Computed Affinity Changes in a Nanobody Directed at Molybdopterin Synthase Catalytic Subunit

Target, molybdopterin synthase catalytic subunit: MALEDVIKKIKSNPEYTKCGMVLYHNGIVRETSRAGDSVKSLKVHVDWPGVENLIEMQKQREGIVDIVLEIYDEKILTPGEDVMVLAVAGDIRPNVKLVLSDTLEAIKTEFTSKEEVLQD
Starting binder, a 120-residue nanobody: QVQLQESGGGLVQAGGSLRLSCAASGSTFSDLGFGWYRQAPGKQRELVAHSLRTGRTLYADSVKGRFTISRDNAKNTVYLQMNSLKPEDTAVYYCNAYYRPETSPGKSYWGQGTQVTVSS

A model of the two together, with the target as the first chain:
């Protein structure tokens, strides 16, 4: 998964010219945990049926043209590697910002979980 | 294990209201996210409302402003208040709970469903 692949998918949408904006969230494995400990690896667990239903609902919101999510599921990731990319494409900034915020929060709090392994 | 029990469905005239209830047991209620889904005959099941564990709520555009999801933590119950009902709201409504443990994959739980029929 690379940010460039997500950009390509968004731009291949036949309705791309309706967009005035695309916002991208790129989650990356951070070198330190929130508590400041060194991170060895990260693994994410994804509820794919839940995520798929969420994205279908969010695509129907005002001004939204496309939503693309790429996220590593069940893979061991190390610091500096991508965890996810979420792209929201739409007509104007207020619509796109709101939908990105809502969608990202739901993914992170409801439909994924993570295992973080710390270094000794 | 989480067990979900829906109630409150029935037959109602267009423009009317119903309140669906979903009683949850078997896990700490505050650790759960909840969704209401519906499925009409011959159609795919769709998410109509979701209550995030953080308290934020999301709605499908087709029900926004008419449906309200809410929680009563004291009764371990989630509600869907459905106002201004339309014939196209006719479906089986399912309660869904998502349990996200810290270090393992999350799990999704479903109720049996309750029929809502809106006559014109």
């Amino acid at each position: 998964m690379a940010l460039e692949d997500v950009i390509k998918k968004i731009k291949s949408n036949p309705e791309y010219t309706k967009c005035g904006m695309v916002l991208y969230h790129n989650g990356i494995v951070r070198e330190t945990s929130r508590a400041g400990d060194s991170v060895k690896s990260l693994k994410v667990h994804v509820d794919w049926p839940g995520v798929e239903n969420l994205i279908e609902m969010q695509k129907q919101r005002e001004g939204i043209v496309d939503i693309v999510l790429e996220i590593y599921d069940e893979k061991i990731l190390t610091p500096g590697e991508d965890v996810m990319v979420l792209a929201v494409a739409g007509d104007i900034r207020p619509n796109v910002k709101l939908v990105l915020s809502d969608t990202l929060e739901a993914i992170k709090t409801e439909f994924t979980s993570k295992e973080e392994v710390l270094q000794d | 294990q989480v067990q979900l029990q829906e109630s409150g469905g029935g037959l109602v005239q267009a423009g009317g209201s119903l309140r669906l209830s979903c009683a949850a047991s078997g896990s700490t209620f505050s650790d759960l996210g909840f969704g209401w889904y519906r499925q009409a005959p011959g159609k795919q099941r769709e998410l109509v409302a979701h209550s995030l564990r953080t308290g934020r709520t999301l709605y499908a555009d087709s029900v926004k402003g008419r449906f309200t999801i809410s929680r009563d933590n004291a009764k371990n119950t989630v509600y869907l208040q459905m106002n201004s009902l339309k014939p196209e709201d006719t479906a089986v409504y399912y309660c869904n709970a998502y349990y996200r443990p810290e270090t393992s994959p999350g799990k999704s739980y479903w109720g049996q469903g309750t029929q809502v029929t809106v006559s014109s």

Residues were numbered sequentially along each chain, so the nanobody positions do not follow an antibody numbering scheme. Both the structures and the direction of every affinity change came from computation, and no measurement has confirmed them.

The modelled site on the target combined a helical stretch (S101, D102, E105, A106, K108, T109, E110, F111), the strand after it (T112 to E115), a second helical patch (G50, N53, L54, M57) and nearby H45 and D47. It was rich in acids, with D47, D102, E105 and E110 all within reach, but it also offered greasy surface at L54, M57 and F111. In the starting nanobody, CDR2 lay along the acidic helix: R53 and R56 formed salt bridges with E110 and D102, while L58 packed against M57. CDR3 covered the strand and D47 through Y98, R100, S104 and P105. Framework residues Y37, L47 and A60 rested on N53 and M57.

The first round made the swap R53->H in CDR2. Predicted affinity was lower, and the starting design remained the incumbent. The binder's R53 had paired its charge with target E110 and hydrogen-bonded to the backbone of T109, while its own backbone also bonded to E110. H53 had no reliably modelled placement. Histidine is smaller and usually carries less positive charge, which may have weakened the pairing with the acid.

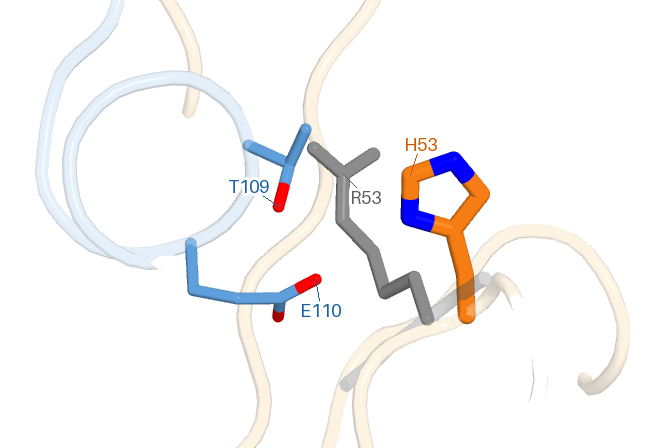
Close-up of R53->H near target residues T109 and E110, with the old side chain in gray, the new one in orange and the target in blue. Dashes in these pictures mark polar contacts in a single prediction; the description keeps to bonds found in a majority of the models.

The next round, also in CDR2, tested L52->G. Predicted affinity was about the same, so the swap was not carried forward. Binder L52 had packed on E105, A106 and E110 of the target; G52, with no side chain, kept only a slight contact with E110. Hydrogen bonds from H50 to E110 and from T54 to E105 also disappeared, while R56 gained packing on E105. Leucine's contacts there apparently contributed little to the prediction.

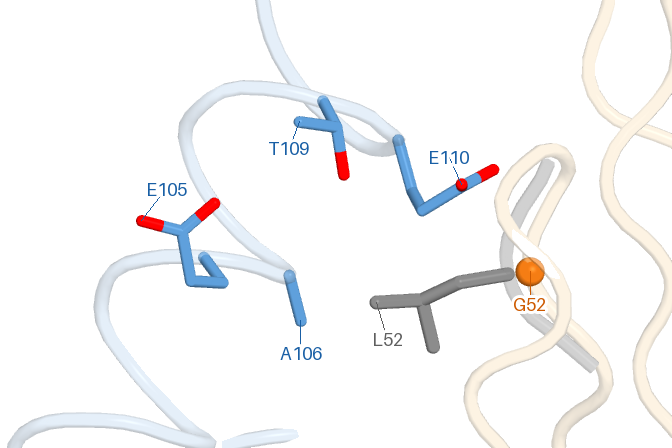
Close-up of L52->G near target residues E105, A106, T109 and E110.

Attention moved to CDR3 with Y98->D. Predicted affinity was much lower, and the incumbent stood. Y98 had packed on target residues D47, E110 and F111. The model gave no trustworthy position for D98, but a negative charge introduced beside D47 and E110 would be expected to suffer repulsion, and the aromatic surface facing F111 was lost as well.

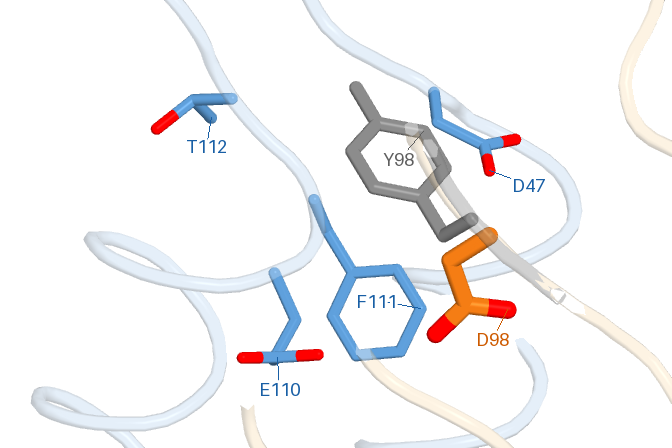
Close-up of Y98->D, with the variant laid onto the earlier design's pose, near target residues D47, E110, F111 and T112.

In CDR1, a round examined G33->H. This too gave much lower predicted affinity and left the incumbent in place. G33 had made only a light contact with target E110, and H33 could not be placed with confidence. The likeliest reading is that the site had little room for a bulky side chain where glycine had none, although the contacts do not prove it.

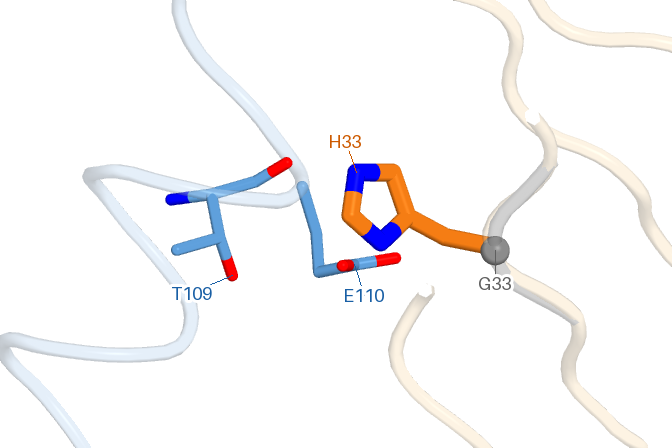
Close-up of G33->H, with the variant laid onto the earlier design's pose, near target residues T109 and E110.

A smaller change followed in CDR3, G106->A. Predicted affinity was lower, and the incumbent was retained. G106 had sat lightly against target S113; A106 of the binder had no dependable modelled contacts. The swap added just one methyl group, so limited space or lost backbone freedom might be responsible, but the contacts do not settle the matter.

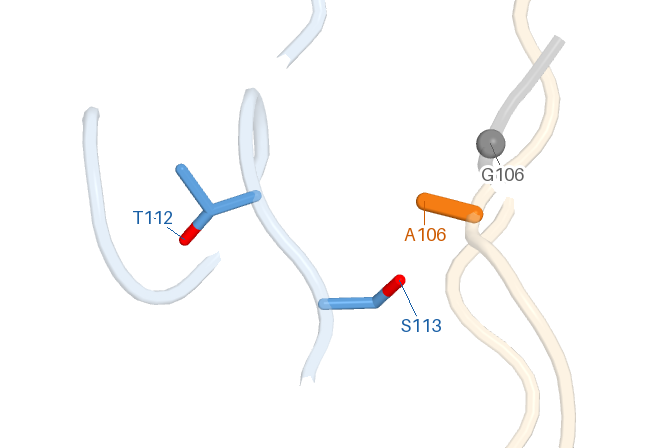
Close-up of G106->A near target residues T112 and S113.

Position 53 was revisited with R53->K, a swap that kept the positive charge. It was predicted to bind with lower affinity and was set aside. The backbone hydrogen bond to target E110 survived, but the salt bridge to E110 and the side chain's bond to the T109 backbone did not, and T54 lost its hydrogen bond to E105. Positive charge alone was evidently not enough to replace arginine in the prediction.

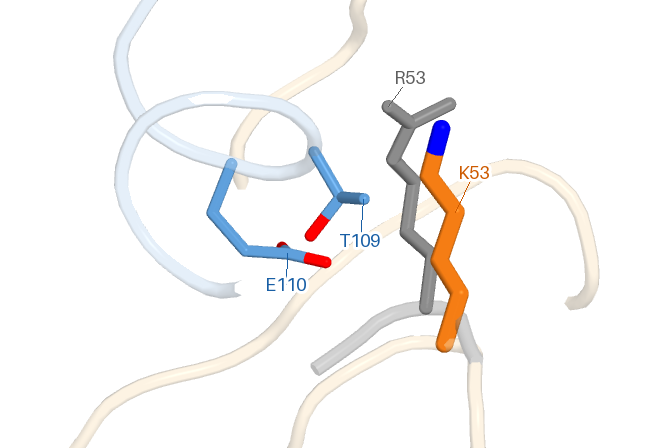
Close-up of R53->K near target residues T109 and E110.

R53->N came next at the same CDR2 position. Predicted affinity was much lower, leaving the incumbent unchanged. Asparagine is short and neutral, so it could not restore arginine's salt bridge with target E110, and the model offered no confident arrangement for N53.

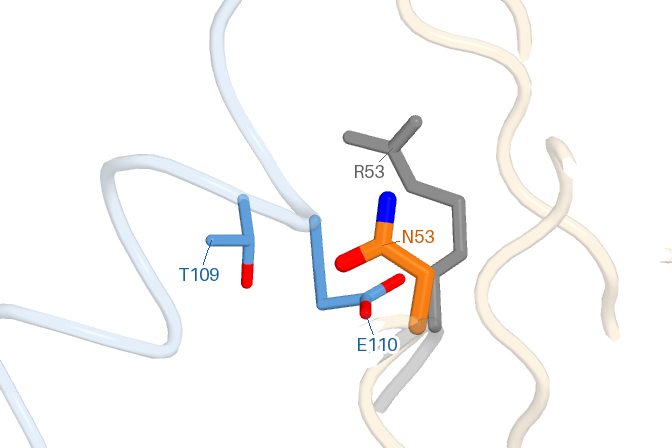
Close-up of R53->N near target residues T109 and E110.

Further along CDR2, the swap was L58->T. The computed result was again much lower affinity, and the incumbent carried on. L58 had packed on target residues M57 and D102, whereas T58 had no well-supported pose. Threonine is smaller and more polar, which probably suited the greasy M57 surface less well.

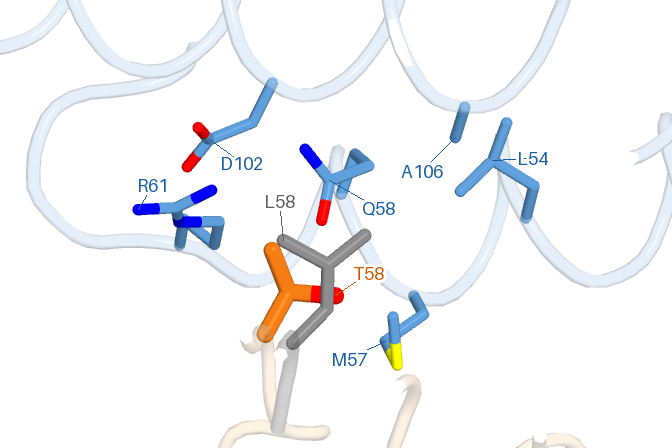
Close-up of L58->T near target residues L54, M57, Q58, R61, D102 and A106.

The following round took up S104->G in CDR3. Predicted affinity was much higher, so this swap was carried forward and the S104G design became the incumbent. S104 had used its backbone to hydrogen-bond with target S113. G104 kept that bond and added a backbone-to-backbone bond with K114, while R100 lost its packing on T112. Because the serine side chain had no listed contact, its removal cost little, and glycine's greater flexibility may have helped the loop run along the strand.

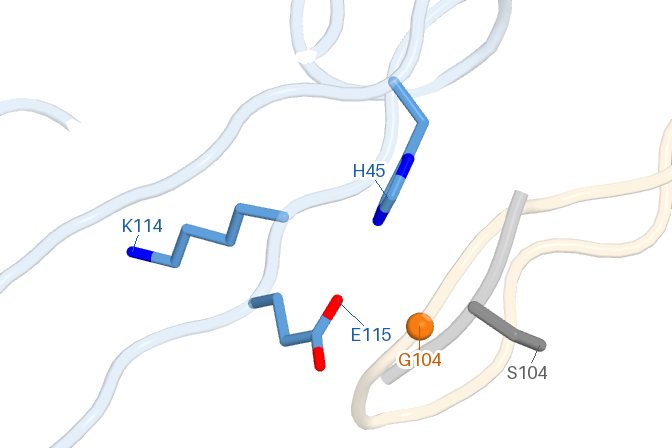
Close-up of S104->G near target residues H45, K114 and E115.

On this new incumbent, T54->Y was tried in CDR2. Predicted affinity was lower, and the swap was dropped. T54 had by then only grazed target E105. Y54 packed on T109, and R100 regained packing on T112, yet these additions did not bring a better prediction. The contacts do not explain the loss; the larger ring may simply have fitted poorly.

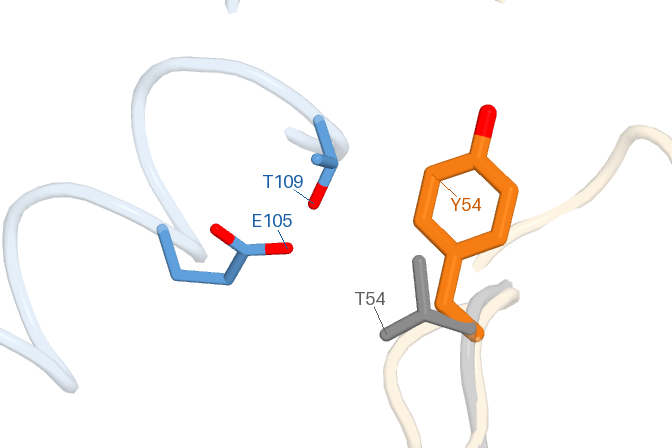
Close-up of T54->Y near target residues E105 and T109.

R100->Y tested the other end of the interface, in CDR3. The prediction was much lower affinity, and the S104G design stayed the incumbent. The side chain of R100 had hydrogen-bonded to the backbones of target K108 and T112 and packed on T109 and S113. No credible placement emerged for Y100. Tyrosine is aromatic but uncharged and has fewer hydrogen-bonding groups, so it probably could not replace that network.

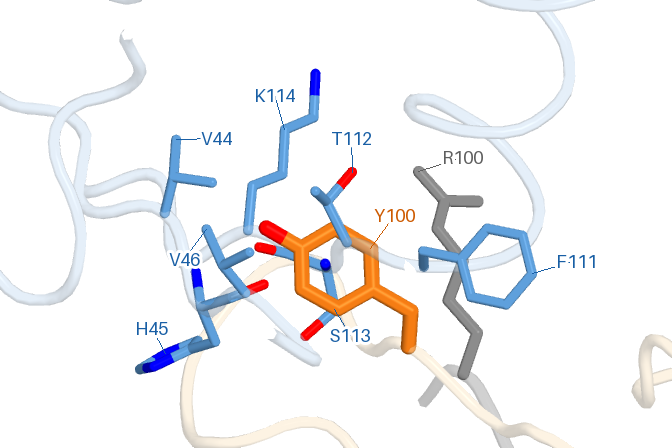
Close-up of R100->Y, with the variant laid onto the earlier design's pose, near target residues V44, H45, V46, F111, T112, S113 and K114.

Position 98 returned with Y98->R. Predicted affinity was much higher, and the swap was carried forward, making S104G/Y98R the incumbent. Y98 had packed on D47, E110 and F111. R98 still packed on D47 and F111, and it added a salt bridge with D47 and a side-chain hydrogen bond to the backbone of E110. A positive charge plausibly suited this acidic corner, just as the negative one in Y98->D had not.

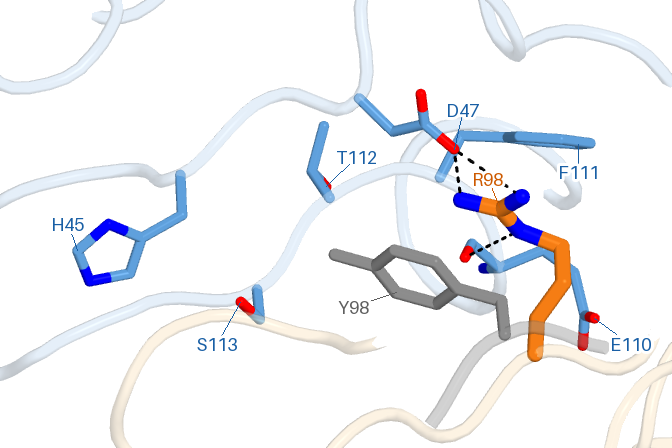
Close-up of Y98->R near target residues H45, D47, E110, F111, T112 and S113.

The next swap, R56->Q, fell in CDR2. It brought much lower predicted affinity, and the incumbent was kept. R56 had bonded to S101 through both its backbone and side chain, formed a salt bridge with D102 and packed on E105. Q56 retained only a hydrogen bond to D102. Elsewhere, the contacts of L47 with L54 and of G104 with the K114 backbone were lost. Glutamine is polar but neutral, so losing the charge pair with D102 is a likely contributor.

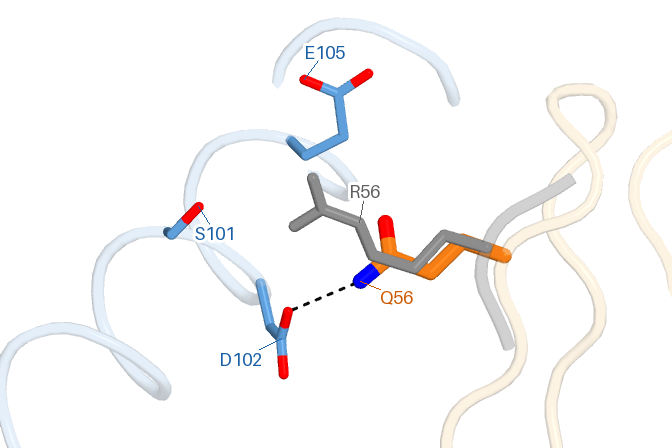
Close-up of R56->Q near target residues S101, D102 and E105.

R53->M then revisited position 53 in the newer background. Predicted affinity was much lower, and the swap was rejected. In the incumbent, R53 was listed with only its backbone hydrogen bond to E110. M53 kept that bond and packed on E110, and R100 gained a bond to the T109 backbone. Against this, L47 lost contact with L54, H50 lost packing on E110, and R56 lost its bond to the S101 backbone. An uncharged, greasy side chain is a poor partner for an acid, which may account for part of the drop.

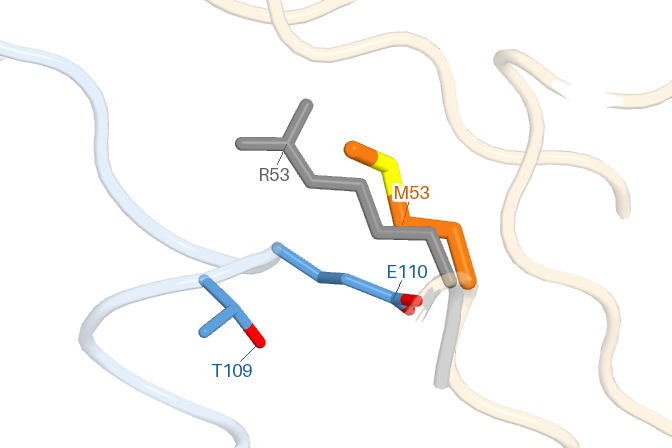
Close-up of R53->M near target residues T109 and E110.

In CDR3, S108->H was the next swap examined. Predicted affinity was much lower, and the incumbent did not change. S108 had only brushed target D47, whereas H108 hydrogen-bonded to it and packed on it. R53 and R98 also gained salt bridges with E110, and D61 bonded to the E62 backbone. The losses were L47 packing on L54 and both contacts of H50 with E110. This tally does not explain so large a fall; it shows that added local contacts need not mean better predicted binding.

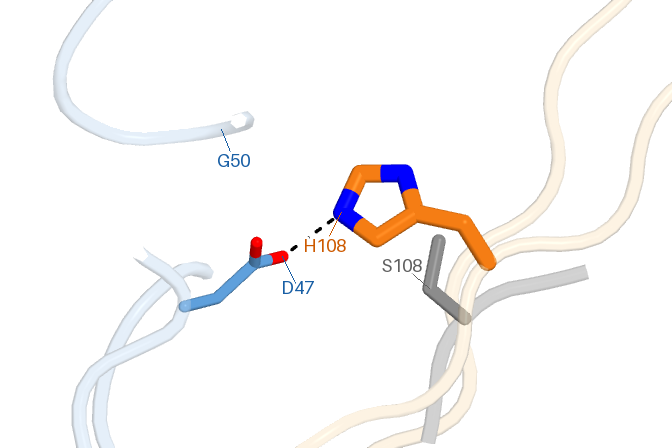
Close-up of S108->H near target residues D47 and G50.

L52->I revisited a CDR2 position already tested with glycine. Predicted affinity was essentially unchanged, and the swap was not adopted. I52 kept the packing on target E105, A106 and E110 and added T109, while H50 lost its packing on E110. Leucine and isoleucine are similar in size and greasiness, in keeping with the flat result.

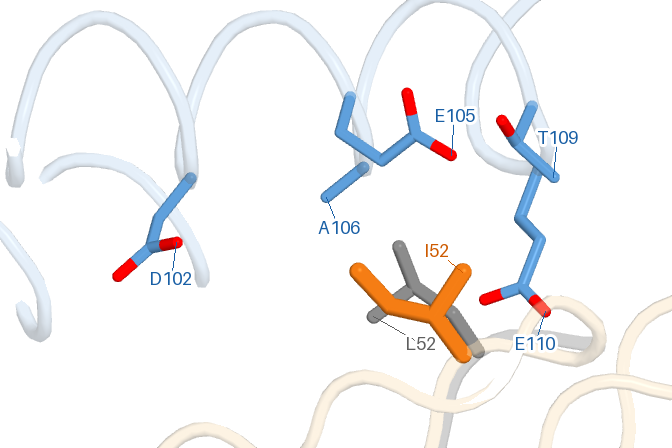
Close-up of L52->I near target residues D102, E105, A106, T109 and E110.

The best design overall was therefore the starting nanobody with S104G/Y98R, and its predicted affinity was much higher than that of the start.

Best design, S104G/Y98R: QVQLQESGGGLVQAGGSLRLSCAASGSTFSDLGFGWYRQAPGKQRELVAHSLRTGRTLYADSVKGRFTISRDNAKNTVYLQMNSLKPEDTAVYYCNARYRPETGPGKSYWGQGTQVTVSS

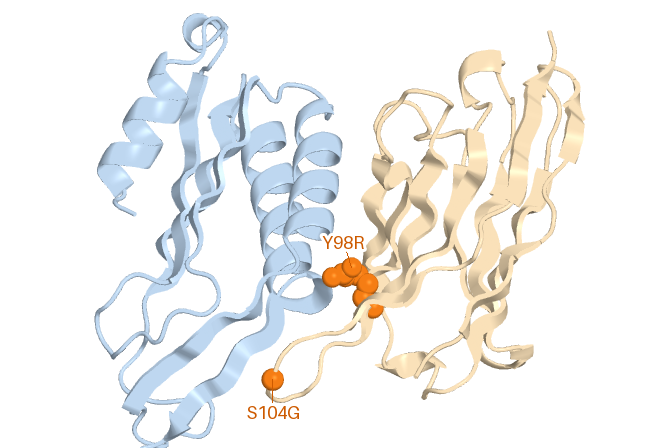
The whole complex, with the target in pale blue, the binder in pale orange and the side chains that differ from the start as orange spheres.

Taken together, the predictions favored a binder that set positive charge against this target's acids and fed a flexible CDR3 backbone along its strand. Position 98 called for arginine beside D47 and E110; tyrosine was weaker, and aspartate was to be avoided. Position 56 favored arginine facing S101 and D102, and position 100 favored arginine reaching the backbones of K108 and T112, though each was tested with only one replacement. Position 53 also favored arginine: histidine, lysine, asparagine and methionine all lowered predicted affinity. The reason is less certain, since its side-chain contacts were not listed in the later incumbent.

Position 58 favored a greasy side chain against M57, with threonine a poor substitute. Position 104 favored glycine, while G33 and G106 were best left alone. Position 52 was permissive, tolerating glycine and isoleucine alike. Larger side chains at 54 and 108 were best avoided, even though the tyrosine and histidine tried there gained contacts of their own.